A minibinder against a loop of a cupin

An arginine one residue from the C-terminus marks the edge of the site on our target, a cupin from Pseudomonadota. Most of the remaining site is a loop in which prolines and histidines mix with aliphatic side chains, and a 94-residue minibinder meets it with a set of β-strands and their connecting loops. Nothing here is measured experimentally: the structures and the effects on binding are all computed.

Target sequence: MDTLLQTDSAWDGAPYANYPSGRPEISVLRITVPAHSVLPWHTHPMPNAGYVLSGTITVEKPDGEKRTVNAGDVLPETVGSVHRGVTGDSPVTLIVFYAGSKGMPLSQRR

Starting binder: MSLARALLELAREYRGASQREFLAALERVAREQGFDVTITASFPALDGFQTVVFDRTRGRYYSVFVAPDGYEVVRQRKNGEVIDPEDADDFADR

Here is the predicted structure of the unmutated complex.
């Protein structure tokens, strides 16, 4: 058994607040992003964590703060902070777990 | 009309459309307007899909995001680096 992530803070050091109120609704997405892609700026309204199944992705904020995540690593994503994913020379495949509540969108574009 | 402007109009018009419908419309508009373009990527992203368009005439790349309630078109370098909208005047009216 290997612990891939245990944290109370997102990748930028911001502490997670409470889980969303209401009836839980878990979502697990497999996301594939081609090489040389820049995803739209967005936020998440709930705690979420992404395991990099293959490839590499960089998550960045508008102010230039960023974190590169490689295959085998888990990213504890921000809640409520604007960010986006960027790929370089290789595609990335992620498995992302979202700890949401029924009726919540998984992301909100800016 | 420029390619950049045409991509903005298509993205706005095709909110809520499928990826296939958008790509068909892009090909039609490119043919009608005489744009020489290549689609280098098109994939699901967030609540919509994203398409990367290469302008073979000018050597420029655009990333086009389309979703039911919004859209975005940015210019990017080949390696994916987004060109700041203030530095990319491709979208200005003429």
């Amino acid at each position: 058994m290997d612990t891939l992530l245990q944290t109370d803070s997102a990748w930028d050091g911001a502490p997670y607040a409470n889980y969303p109120s209401g009836r839980p609704e878990i979502s697990v997405l497999r996301i594939t992003v081609p090489a040389h892609s820049v995803l739209p700026w967005h936020t998440h309204p709930m705690p979420n964590a992404g395991y990099v199944l293959s490839g590499t992705i960089t998550v960045e904020k508008p102010d230039g703060e960023k974190r590169t995540v490689n295959a085998g690593d888990v990213l504890p994503e921000t809640v409520g902070s604007v960010h986006r994913g960027v790929t370089g020379d290789s595609p990335v495949t992620l498995i992302v777990f979202y700890a949401g509540s029924k009726g919540m969108p998984l992301s909100q574009r800016r | 009309m420029s390619l950049a402007r045409a991509l903005l109009e298509l993205a706005r018009e095709y909110r809520g459309a499928s990826q296939r419908e958008f790509l068909a419309a892009l090909e039609r508009v490119a043919r009608e307007q005489g744009f020489d373009v290549t689609i280098t990527a098109s994939f699901p992203a967030l609540d919509g899909f994203q398409t990367v368009v290469f302008d073979r005439t000018r050597g420029r790349y655009y990333s086009v995001f389309v979703a039911p309630d919004g859209y975005e078109v940015v210019r990017q370098r080949k390696n994916g680096e987004v060109i700041d909208p203030e530095d990319a005047d491709d979208f200005a009216d003429r």

In the starting model, binder Phe43 lies against target Val33, Pro34, Ser37 and Leu39, with binder Ala41 also on Pro34. Binder Leu46 and Phe65 share target Pro40 and that arginine, Arg109, which forms salt bridges with binder Asp47 and Asp69. Binder Gln50 and Gln76 hydrogen bond to the target backbone at Val38 and His36, respectively.

Round 1 makes the binder mutation F65L, and computed binding goes down sharply. Phe65, on the third strand, rests against target Pro40 and Arg109, and with leucine there the binder cannot be placed reliably. A flat aromatic face suits both a proline ring and a guanidinium group, and leucine probably cannot stand in for it.

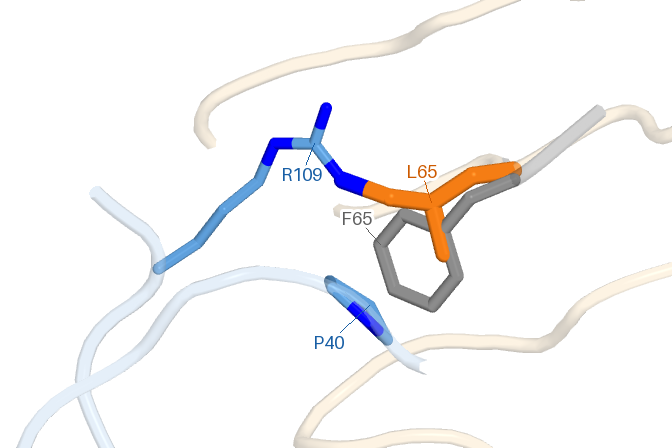
F65L beside target Pro40 and Arg109, with the old side chain gray, the new one orange and the target residues blue. Only one of the repeated predictions is pictured each time, with dashes for its possible hydrogen bonds; the discussion ignores those that don't recur across predictions.

Round 2 tries L46A, which is predicted to bind far worse than the start. Leu46 reaches from a binder loop to target Pro40, His42 and Arg109. The alanine variant gives no dependable complex, presumably because a methyl group is too short to cover that patch.

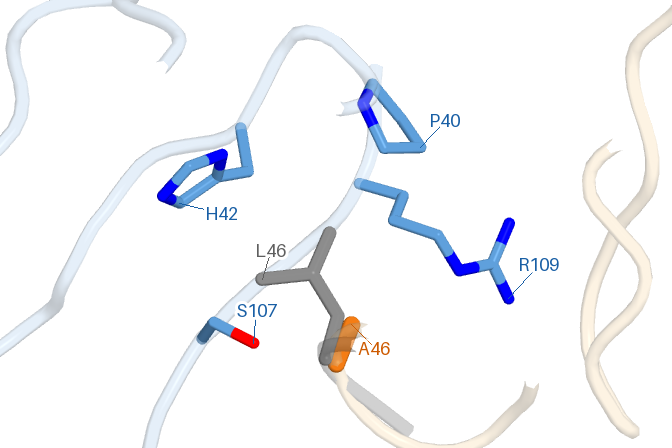
L46A laid onto the earlier pose, with target Pro40, His42, Ser107 and Arg109.

K78P, in round 3, is expected to help greatly, and it becomes the running best. The loop lysine only grazes target His36, and the proline only grazes His36 and Asp89, so the notable changes lie elsewhere. Binder Val52 now meets target His36 and Ser37, and binder Tyr61 settles against His36. Meanwhile Phe43 lets go of target Val33 and Ser37, and Gln76 loses its bond to the His36 backbone. Proline restricts the backbone, so my reading is that a stiffer loop seats the binder differently around His36.

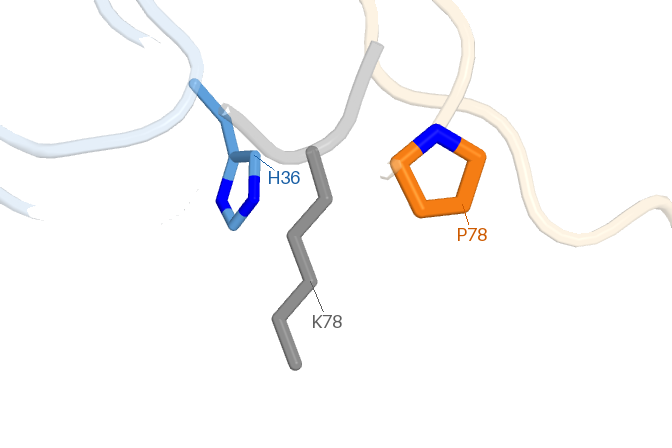
K78P near target His36, with the old binder laid onto the new pose.

With Pro78 carried forward, round 4 adds Q76S, and the result is expected to be a much weaker binder. Gln76, on the fourth strand, now lies along target His36 and Val38 and hydrogen bonds to the backbone of target Thr87. Serine can also hydrogen bond but likely falls short of that distance, and no clear binding mode emerges.

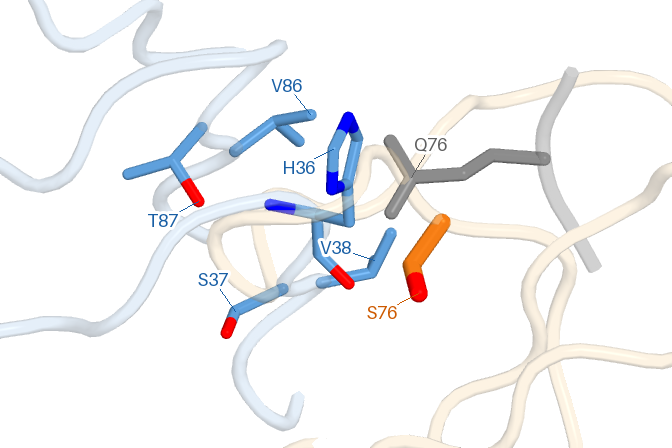
Q76S laid onto the earlier pose, with target His36, Val38 and Thr87.

In round 5, A67M is predicted to be strongly deleterious. Ala67, on the third strand, just brushes target Arg109, yet methionine leaves the binder's placement uncertain. So light a contact explains little, though a long side chain might crowd the arginine.

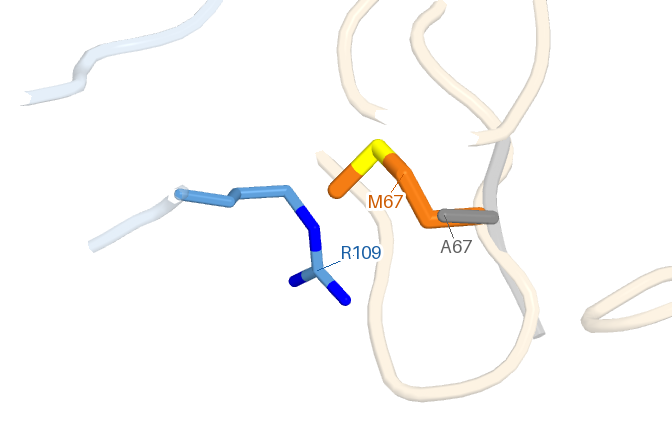
A67M laid onto the earlier pose, next to target Arg109.

Round 6 brings L46I, and computed binding drops a long way. No trustworthy model remains to compare with leucine's hold on target Pro40, His42 and Arg109. The two residues are isomers, so shape is the likely issue: isoleucine branches at the β-carbon, moving bulk toward the backbone of the loop.

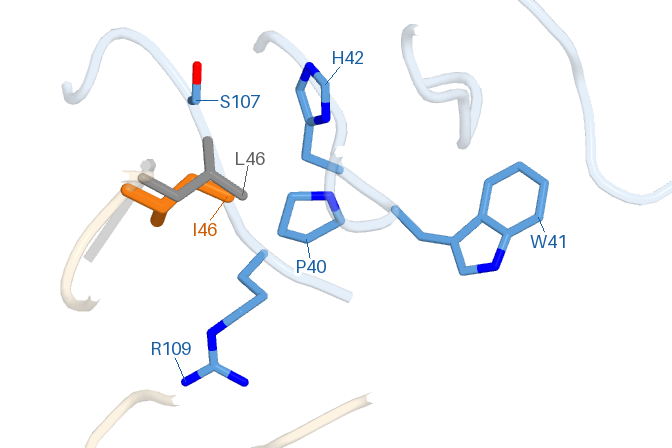
L46I laid onto the earlier pose, with target Pro40, Trp41, His42 and Arg109.

Y61E, the mutation of round 7, is expected to hurt badly. Tyr61, on the third strand, both leans on target His36 and hydrogen bonds to it, while the glutamate variant has no well-defined position on the target. A carboxylate could still accept a hydrogen bond from histidine, which suggests that the missing ring or the added charge is responsible.

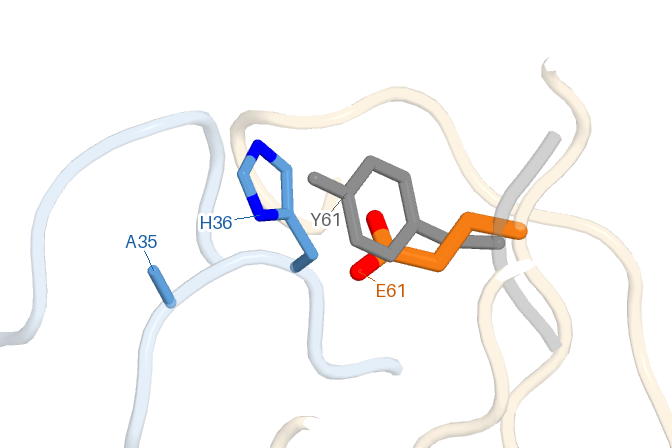
Y61E laid onto the earlier pose, beside target Ala35 and His36.

Round 8 makes A67T, which is predicted to bind much worse. Alanine's glancing contact with target Arg109 gives way to a complex too uncertain to interpret. Since small, polar threonine fares like long, nonpolar methionine, I suspect there is little room beyond a methyl group, although the contacts do not show this.

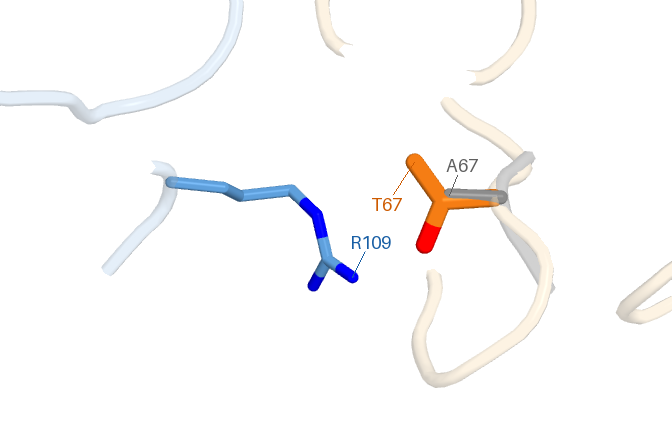
A67T laid onto the earlier pose, with target Arg109.

With S63E in round 9, computed binding falls steeply. Ser63, on the third strand, sits against target Val38 and hydrogen bonds to its backbone. Glutamate would put a longer, charged group into that close approach, which may be why the variant finds no settled arrangement.

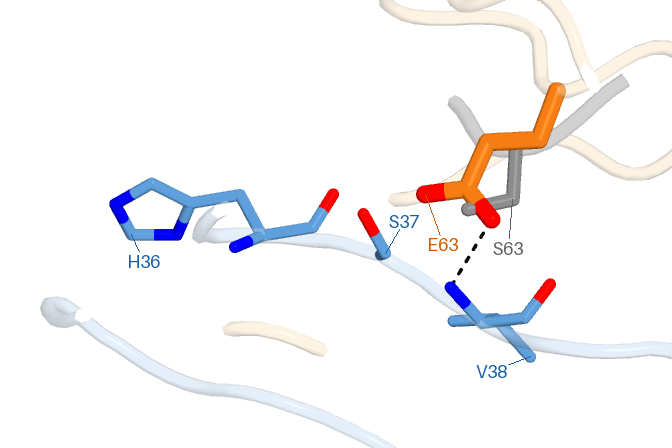
S63E alongside target His36, Ser37 and Val38.

Round 10 tests L46Q, and it is expected to be a far weaker binder. The prediction no longer places the binder convincingly. Glutamine has the length to reach leucine's partners, target Pro40, His42 and Arg109, but its amide is costly to take out of water, so the patch seems to need nonpolar surface as well as reach.

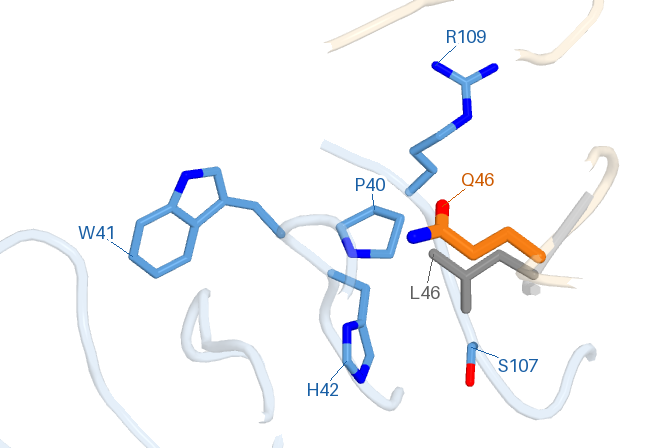
L46Q laid onto the earlier pose, facing target Pro40, His42 and Arg109.

E72L, in round 11, is predicted to be roughly neutral and is not kept. Glu72, on the fourth strand, contacts target Pro40 and hydrogen bonds to the backbone of target Trp41. Leucine gives up the bond and only skims Pro40. These interactions apparently contribute little on balance, perhaps because water satisfies the same polar groups about as well.

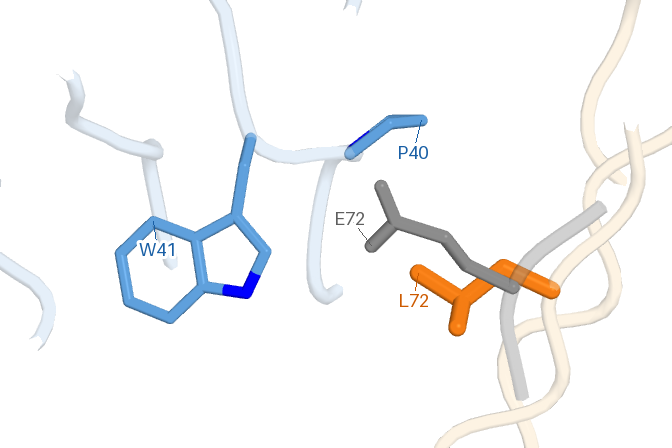
E72L next to target Pro40 and Trp41.

Round 12 introduces Q50P, which is expected to hurt severely. Gln50 touches target Leu39 and hydrogen bonds to the backbone of target Val38, and the proline variant yields no reliable complex. This position is in the second strand, where proline, with its constrained ring and no amide hydrogen, could distort the binder's own sheet.

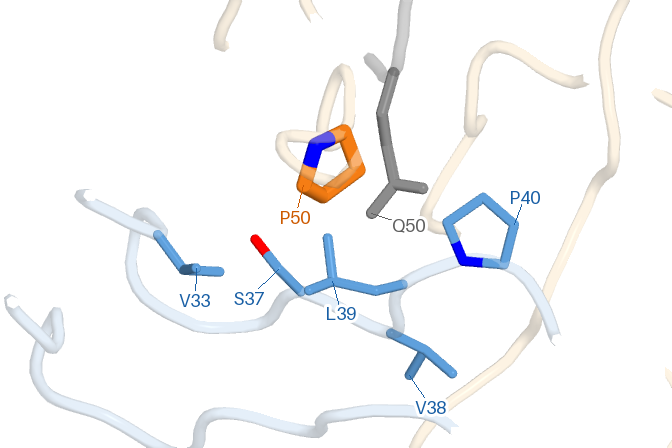
Q50P laid onto the earlier pose, with target Val38, Leu39 and Pro40.

In round 13, P78H sends computed binding far down. Pro78 is only just in reach of target His36 and Asp89, yet with histidine the binding mode becomes unclear. Direct contacts hardly account for this. Both lysine and histidine fare much worse than proline here, which fits a role in shaping the loop.

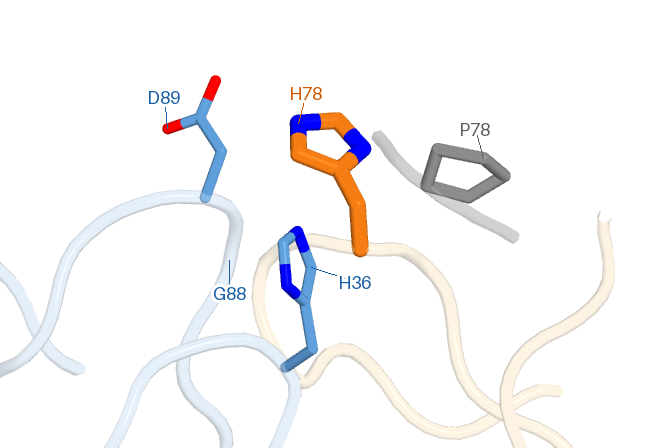
P78H laid onto the earlier pose, near target His36, Gly88 and Asp89.

Round 14 makes L46A on the Pro78 background, and it is again predicted to bind far worse. Leu46 still covers target Pro40, His42 and Arg109 in the running best, and trimming it leaves no credible placement. The added packing around target His36 evidently does not compensate.

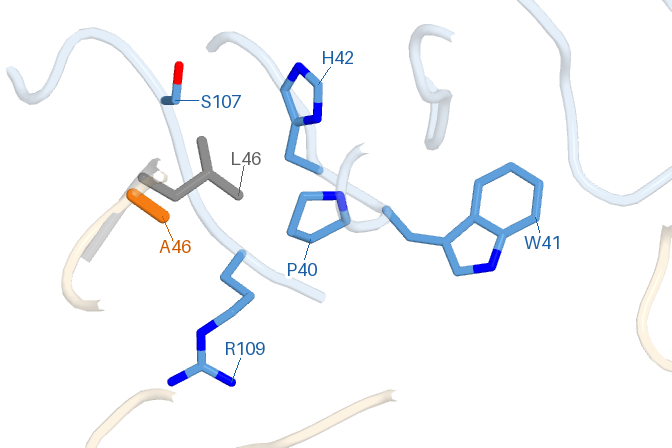
L46A laid onto the earlier pose, among target Pro40, Trp41, His42, Ser107 and Arg109.

F43L, in round 15, is predicted to be highly deleterious. Phe43, on the first strand, lies against target Pro34 and Leu39, and the leucine variant cannot be positioned with any certainty. As at position 65, being hydrophobic seems insufficient, and the breadth of the ring is probably what lets it span its partners.

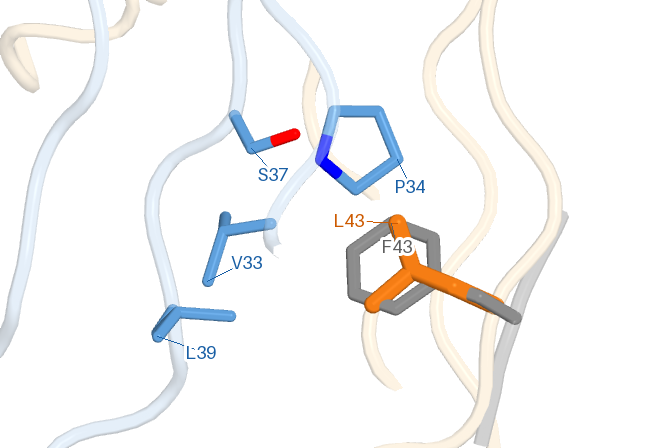
F43L laid onto the earlier pose, with target Val33, Pro34, Ser37 and Leu39.

Round 16 tries Q50V, and computed binding goes up, making this the running best. The glutamine's hydrogen bond to target Val38 and its contact with Leu39 disappear, and valine makes only faint contact with Val38 and Pro40. Nearby, however, binder Phe43 regains target Val33 and Ser37, and binder Ala45 comes onto Pro40. Valine is compact and favors strands, so it may support the sheet while letting its neighbors close in. The hydrogen bond is thus dispensable in the model, which points to the backbone as the trouble with proline.

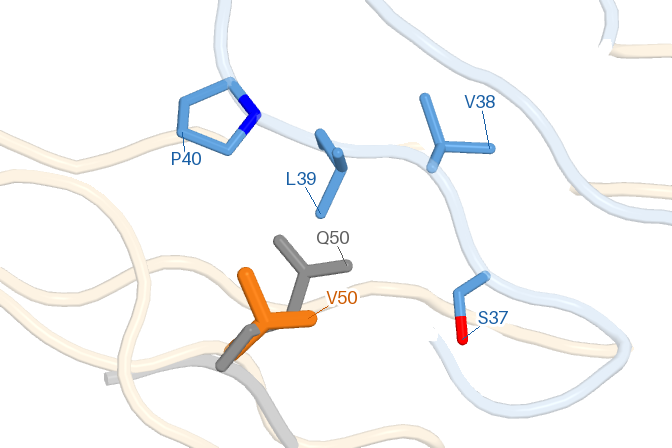
Q50V opposite target Ser37, Val38, Leu39 and Pro40.

On the design carrying Pro78 and Val50, round 17 makes L46M, which is expected to make little difference. Methionine keeps leucine's contacts with target Pro40, His42 and Arg109 and extends to Ser107. Binder Val82 picks up target Val38, while Ala45 slips off Pro40. A long, flexible, nonpolar side chain appears to supply what alanine, isoleucine and glutamine cannot, but with no clear gain, leucine stays.

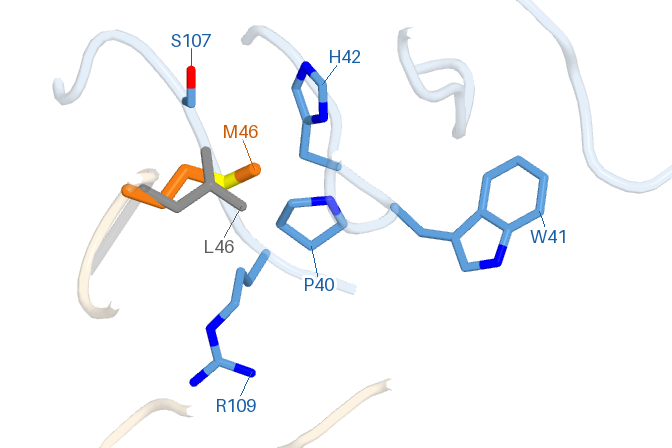
L46M with target Pro40, His42, Ser107 and Arg109.

V82Y, in round 18, leaves computed binding about where it is and is not adopted. Val82, on the fifth strand, touches target Val86, and tyrosine covers target Val38 as well. Binder Asp84 gains a hydrogen bond to target Trp41, but Gln76 loses its contact with His36 and its bond to the Thr87 backbone. The gains and losses plausibly cancel.

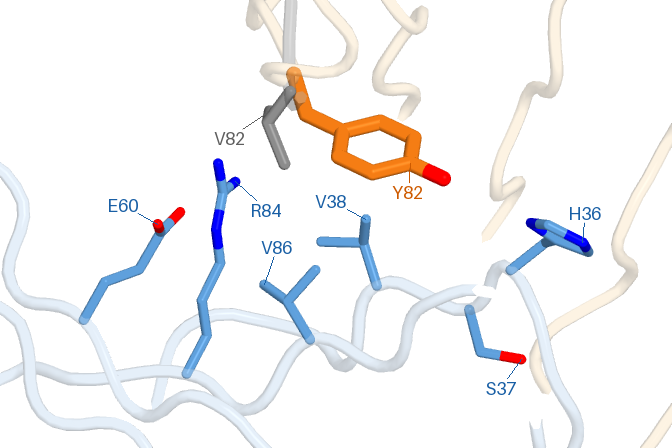
V82Y near target His36, Val38, Arg84 and Val86.

Round 19 makes S63M, which is predicted to bind worse and is set aside. Methionine stays against target Val38 but lacks serine's hydrogen bond to its backbone. Binder Val82 gains target Val38 and Arg84, while Phe43 loses Val33. Taken with the glutamate result, this suggests that a small hydroxyl suits the spot, and that neutral bulk is less disruptive than charged bulk.

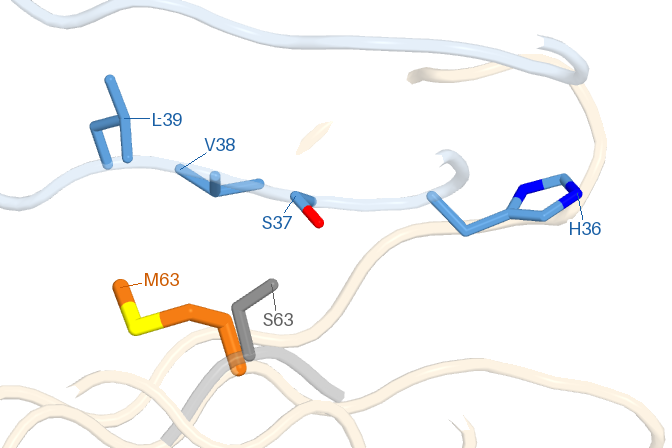
S63M beside target His36, Ser37, Val38 and Leu39.

The best design overall is that of round 16, which combines K78P with Q50V and is predicted to bind far better than the start, with a confidently modelled interface.

Final binder: MSLARALLELAREYRGASQREFLAALERVAREQGFDVTITASFPALDGFVTVVFDRTRGRYYSVFVAPDGYEVVRQRPNGEVIDPEDADDFADR

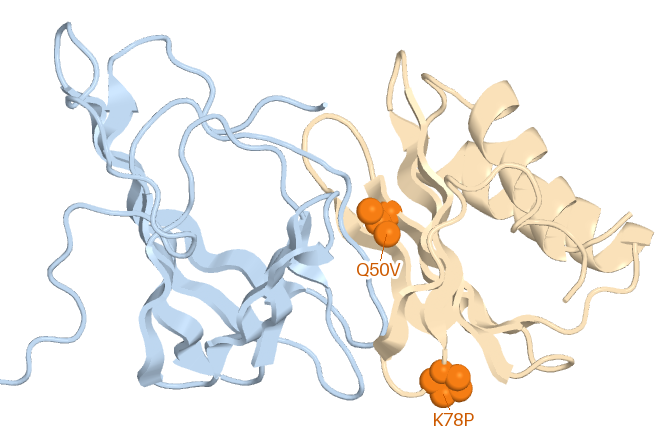
The whole final complex, with the target pale blue, the binder pale orange and the side chains changed by Q50V and K78P as orange spheres.

What the predictions favor against this cupin is a sheet that covers the target stretch from Val33 to His42 with closely fitted nonpolar side chains. That means aromatic rings at binder position 43 for target Pro34 and Leu39, at 61 for His36, and at 65 for Pro40 and Arg109, together with leucine or methionine at 46. Binder Ser63 and Gln76 supply hydrogen bonds to the target backbone at Val38 and Thr87. Binder Asp47 and Asp69 pair with Arg109 in both the starting and final models, though no mutation tests them.

The predictions also favor proline at binder position 78 and valine at 50, which hardly touch the target and seem to work by positioning other residues. Positions 72 and 82 each tolerate the one substitution tried. The changes to avoid, by the same predictions, are leucine in place of either interface phenylalanine, a short, β-branched or polar residue at 46, added bulk at 63 or 67, glutamate at 61, a shortened side chain at 76, and proline within the strand at 50.